# Mutational analysis of a minibinder against a DUF6323 family protein

The surface that the binder covers on its target, a DUF6323 family protein from Pseudoflavonifractor phocaeensis, centres on an exposed strand edge flanked by helices bearing tryptophans and arginines. The 86-residue binder pairs its first strand with this edge and lays its first helix alongside. Every structure and binding outcome described here is computed rather than measured.

Target sequence: MTNEWLMAPGWMERAEMKLERCNRMTEPYGLVLTQSQMERLTARRREVLRAAGRVEFGEGVLPRLILAFRDSPYLEQHDYEEQLDGLQELFYRLKNECGEGLTDDELIGAMKRLYDGPAGGSLEFLAGVPADDLRRIGRTGSLKGTEWEEEPLDENW

Starting binder, the first lead: QRVPLEALEYMLWMRLGDNLPFNFTIQQDPGGEFHVHVTGPAGEPHEVTPEDKKAMKEYKKELEKLVEEVTKELEKELEEEEAANQ

## 1. Positions 23 and 27

The first variant changes N to K at position 23 and Q to S at position 27, both in the binder's first strand. N23 hydrogen-bonds to the backbone of target E59, and Q27 rests on target R54. Predicted binding is essentially unchanged, so the starting design remains the current lead. S27 still meets R54. K23 forms a salt bridge with target D104 but approaches target R64, so attraction and repulsion may cancel.

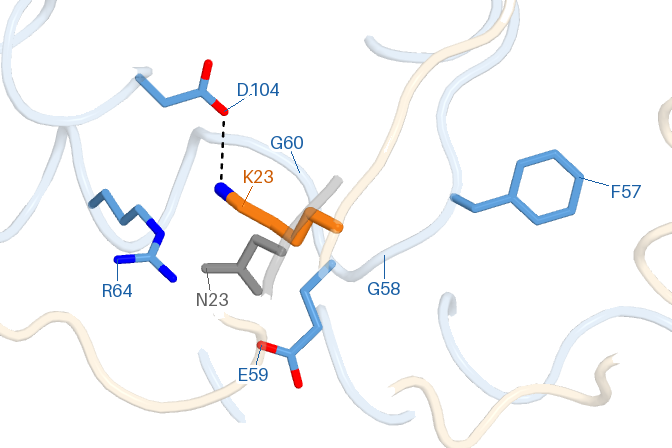
N to K at position 23 near target E59, R64 and D104, with the old side chain gray, the new one orange and target residues blue. In every panel, a dashed line is a polar contact in that particular model; a bond that most other predictions lack is treated as absent in the text.

## 2. Positions 44 and 48

This variant changes E to D at position 44 and V to R at position 48, loop sites without steady target contact. With these mutations, predicted affinity holds, and the current lead stays. Neither new side chain engages the target, which probably explains the indifference.

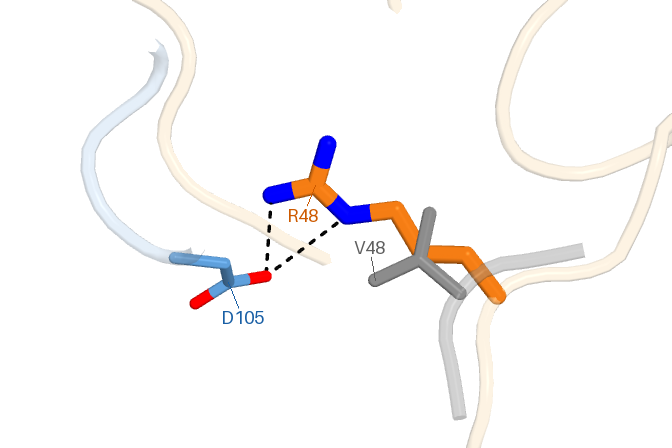
V to R at position 48 near target D105, with the old binder overlaid on the new pose.

## 3. Positions 27, 36 and 42

The mutations are Q to E at position 27, V to P at position 36 and A to V at position 42. Q27 lies against target R54, V36 in the second strand has no steady partner, and loop residue A42 grazes target E59. Together they appear to leave predicted affinity higher, and this variant becomes the current lead. E27 places a negative charge beside R54, V42 offers E59 more packing surface, and P36 stays off the target. Their contributions cannot be separated.

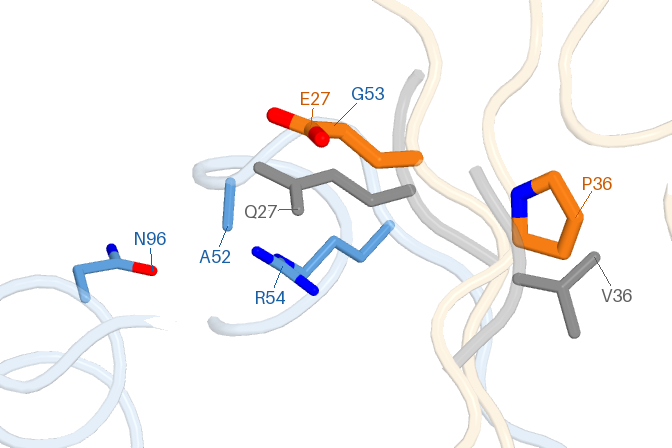
Q to E at position 27 and V to P at position 36, with target G53, R54 and N96.

## 4. Positions 25 and 39

Next come T to S at position 25 and T to M at position 39. In the current lead, T25 hydrogen-bonds to target R54 and touches E56, while T39 packs against and hydrogen-bonds to target D104. Introducing both gives looser predicted binding, and neither is kept. S25 preserves its contacts, but M39 trades D104 for target V61. Methionine lacks threonine's hydroxyl, so lost polar anchoring is a plausible cause.

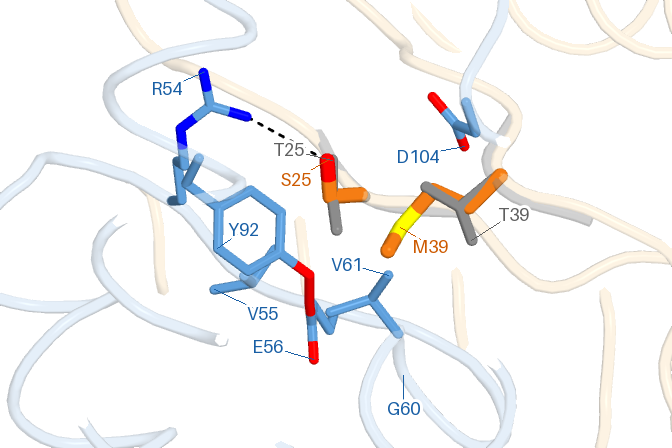
T to M at position 39 and T to S at position 25 near target R54, E56, V61 and D104, with the old binder overlaid.

## 5. Positions 5 and 48

This variant changes L to F at position 5 and V to K at position 48. L5, in the first helix, nestles against target G53, R54 and V55, while V48 brushes target T103 and E106. The prediction is a large regression from the current lead, which stays. F5 additionally reaches target R50 and K48 pairs with target D105, but hydrogen bonds from binder H37 to target E100 and binder G43 to target R64 disappear. The bulkier ring may shift the binder.

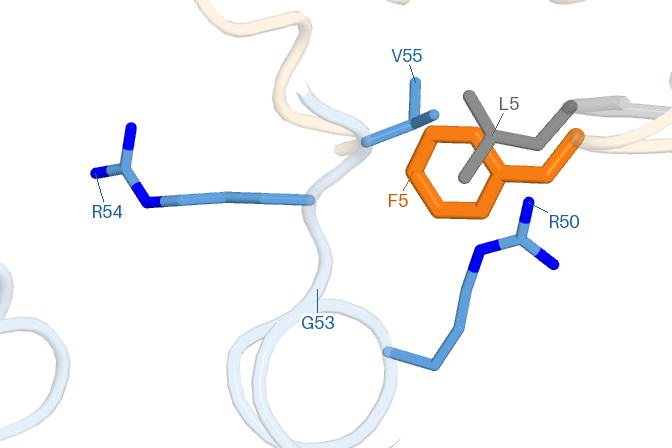
L to F at position 5 beside target R50, G53, R54 and V55.

## 6. Positions 24, 26 and 45

The mutations are F to W at position 24, I to N at position 26 and P to E at position 45. F24 and I26 pack on target F57 and V55 respectively and pair with their backbones, while loop residue P45 touches target D105. With all three in place, predicted affinity falls sharply, and the variant is dropped. No reliable pose emerges. Added bulk, lost hydrophobic packing and an acid near D105 could each contribute.

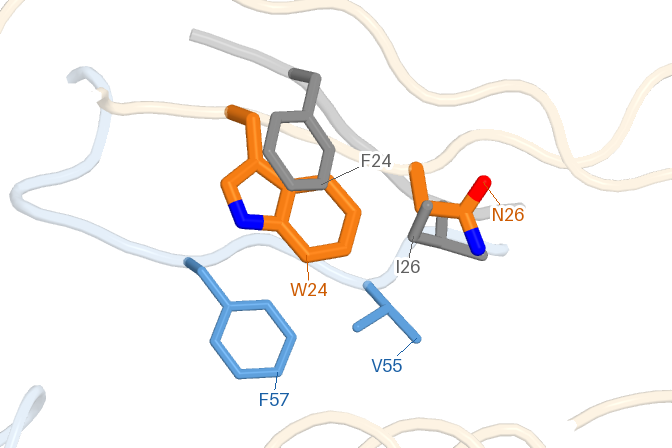
I to N at position 26 and F to W at position 24, with target V55 and F57.

## 7. Positions 24 and 78

Here the changes are F to Y at position 24, which lies against target F57, and L to K at position 78, where the second helix touches target M1. The pair seems to leave predicted affinity lower and is not retained. Y24 keeps its packing and backbone pairing, whereas K78 loses steady contact. Either that loss or the added hydroxyl might be responsible.

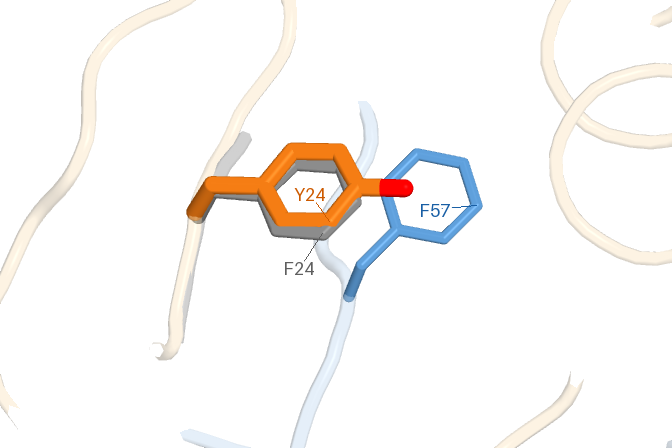
F to Y at position 24 beside target F57.

## 8. Positions 18, 68 and 77

This variant changes D to E at position 18, E to K at position 68 and E to M at position 77. Loop residue D18 forms a salt bridge with target R14. In the second helix, E68 has no steady partner and E77 skims target W5. Introducing these gives weaker predicted binding, so the current lead stands. E18 keeps the bridge, K68 and M77 lack steady contacts, and binder W13 leaves target W11. That lost aromatic packing may matter, though its cause is unclear.

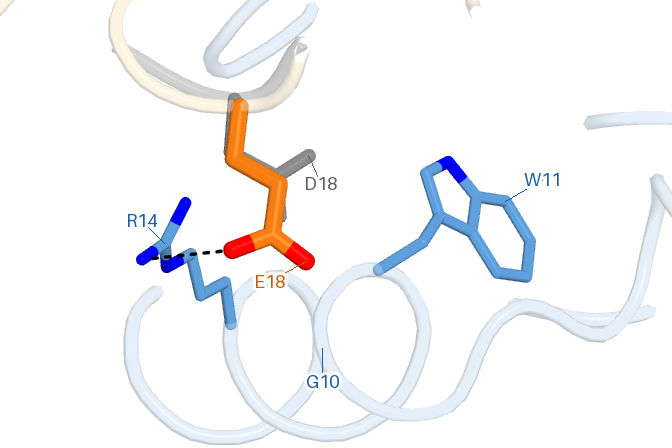
D to E at position 18 near target G10, W11 and R14, with the old binder overlaid.

## 9. Positions 18 and 27

D to E at position 18 now accompanies E to Y at position 27, altering the partners of target R14 and R54. The prediction shows no real change from the current lead, which is retained. E18 only grazes R14, while Y27 spreads across target G53, R54 and N96. Broader packing may offset the lost salt bridge.

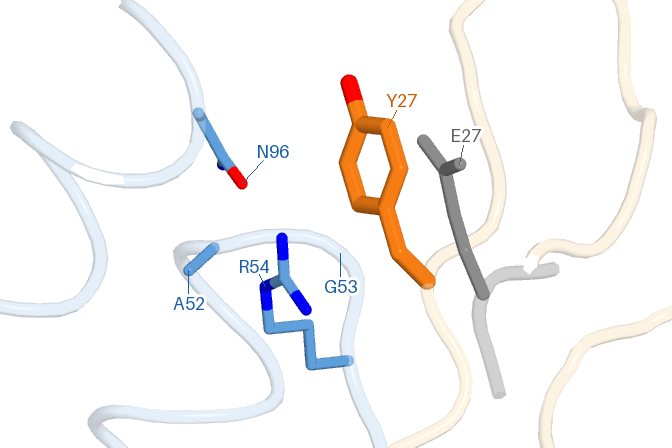
E to Y at position 27 beside target G53, R54 and N96.

## 10. Positions 9, 13 and 24

The mutations are E to V at position 9, W to D at position 13 and F to L at position 24. In the first helix, E9 forms a salt bridge with target R46 and touches V55 and W11; W13 also meets target W11. F24 rests on target F57. With these replaced, predicted affinity drops steeply, and none is carried forward. The model finds no dependable pose, plausibly because a charge pair and two aromatic side chains go at once.

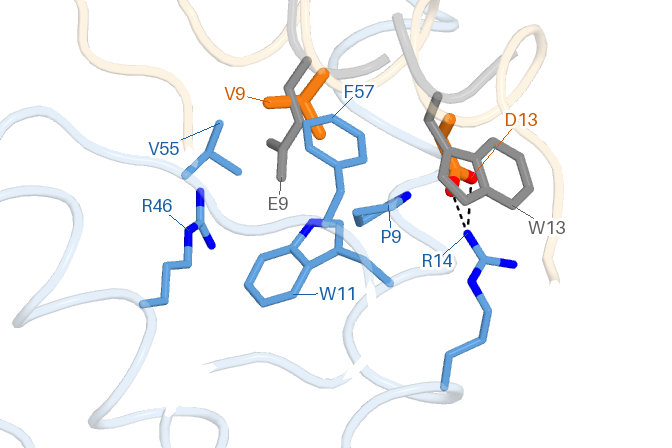
E to V at position 9 and W to D at position 13, with target W11, R46, V55 and F57.

## 11. Positions 20 and 52

This variant changes L to P at position 20, a loop site touching target F57, and D to E at position 52, a second-helix site without steady target contact. These appear to leave predicted affinity higher, and the variant becomes the current lead. P20 settles against target G58, binder D18 gains a salt bridge with target K18, and E52 remains unengaged. Proline may stiffen the loop in a useful shape, although its effect is not isolated.

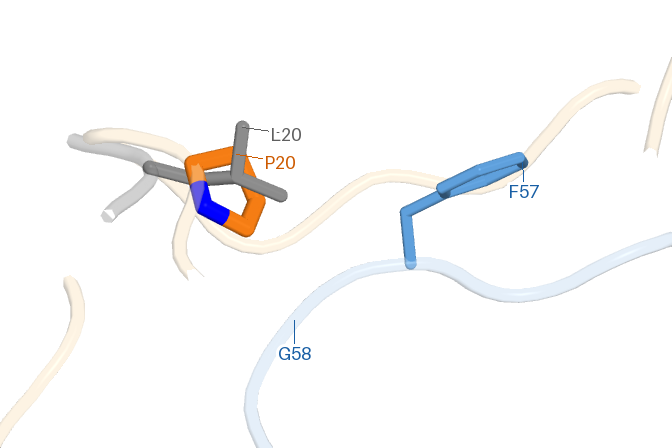
L to P at position 20 beside target F57 and G58.

## 12. Positions 18, 27 and 42

The changes are D to E at position 18, E to Q at position 27 and V to S at position 42. D18 touches target R14 and pairs with K18, while E27 and V42 rest on target R54 and E59. Introducing them loosens predicted binding, and the current lead is kept. E18 switches its bridge to R14, and Q27 hydrogen-bonds to R54. S42 scarcely reaches E59, and binder N23 loses a hydrogen bond to it, so a weaker hold on E59 may contribute.

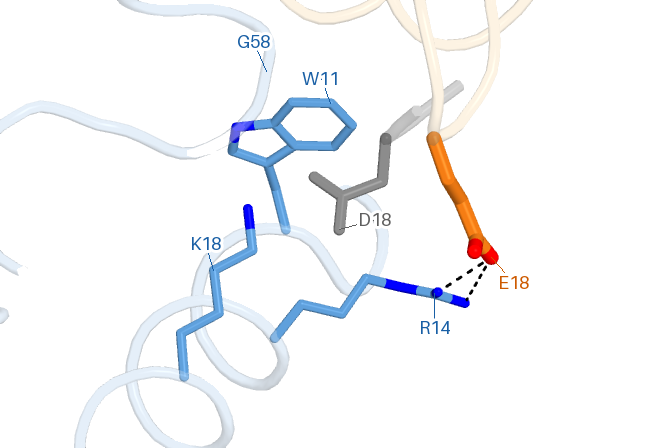
D to E at position 18 near target W11, R14 and K18.

## 13. Positions 5, 9 and 28

This variant changes L to F at position 5, E to P at position 9 and Q to F at position 28. L5 covers target G53 to V55, E9 pairs with target R46, and Q28 bonds to the backbone of target G53. The prediction is a regression from the current lead, which remains. F28 preserves the backbone bond, but F5 loses steady contact, and P9 touches target W5 and V55 with no salt bridge. Proline may also distort the helix.

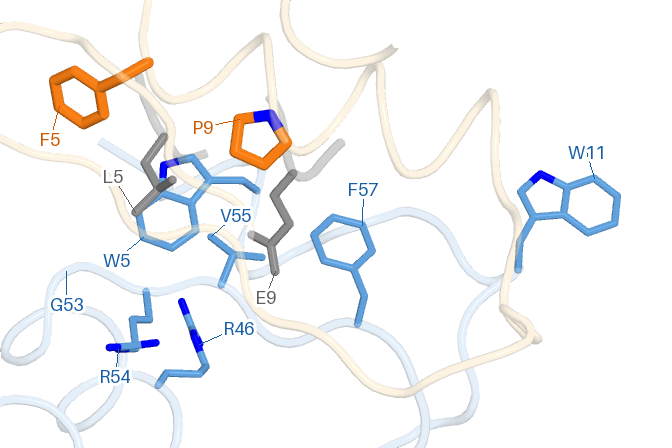
E to P at position 9 and L to F at position 5, with target W5, R46 and V55.

## 14. Positions 26 and 60

The mutations are I to F at position 26, which packs on target V55, and K to R at position 60, where the second helix grazes target E100. With both, predicted affinity falls heavily, and neither is adopted. F26 keeps its backbone pairing but packs on target F57 instead, and R60 has no steady contact. Binder D18 loses its bridge to target K18, and binder H37 its bond to E100. The ring may fit poorly where a branched side chain sat.

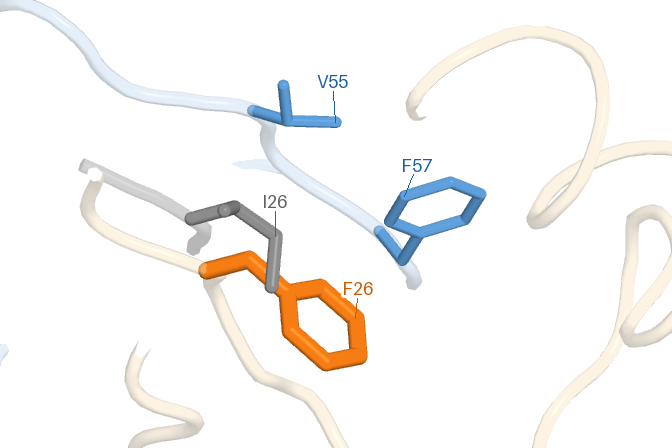
I to F at position 26 beside target V55 and F57.

## 15. Positions 5 and 43

This variant changes L to W at position 5, which lies on target G53 to V55, and G to D at position 43, whose loop backbone hydrogen-bonds to target E59 and R64. These appear to leave predicted affinity far lower, and the current lead stands. No trustworthy pose results. Tryptophan may be too large, and aspartate could strain the loop or repel E59.

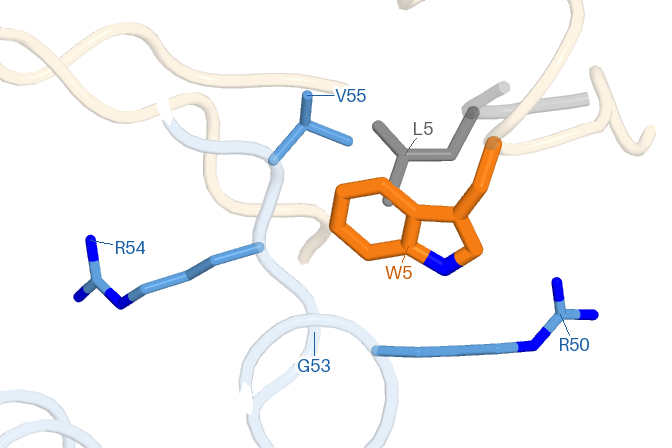
L to W at position 5, with target R50, G53, R54 and V55.

## The resulting design

The best design is variant 11. It carries Q to E at position 27, V to P at position 36, A to V at position 42, L to P at position 20 and D to E at position 52. Its predicted binding is far better than the starting binder's, and its interface is modelled with confidence.

Final binder: QRVPLEALEYMLWMRLGDNPPFNFTIEQDPGGEFHPHVTGPVGEPHEVTPEEKKAMKEYKKELEKLVEEVTKELEKELEEEEAANQ

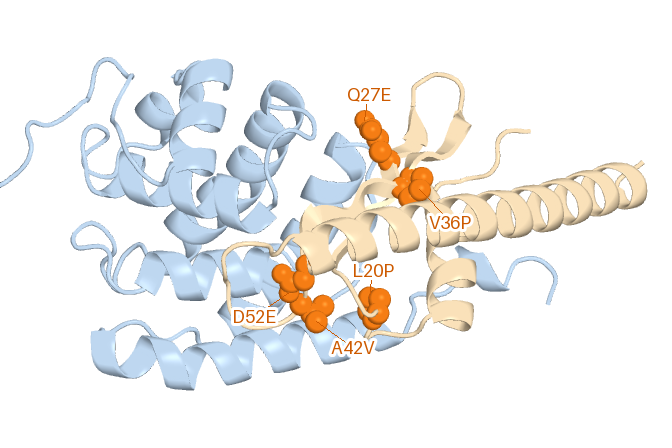
The final complex, with the target pale blue, the binder pale orange and side chains that differ from the start as orange spheres.

## What the target favors

The predictions favor a binder strand whose positions 24, 26 and 28 pair with the backbone of target F57, V55 and G53. They favor phenylalanine at 24, branched aliphatic side chains at 5 and 26, and tryptophan at 13 against target W11. Binder acids at 6, 9 and 18 complement target R50, R46 and K18, while position 27 tolerates varied side chains against target R54. The best design also uses P20 on target G58, N23, V42 and G43 around target E59, and T39 on target D104.

Since mutations came in groups, these preferences are inferences. The predictions argue against aromatic bulk at binder positions 5 and 26, replacing F24, removing the acid at 9, and giving up the hydrogen-bonding T39 or the compact G43.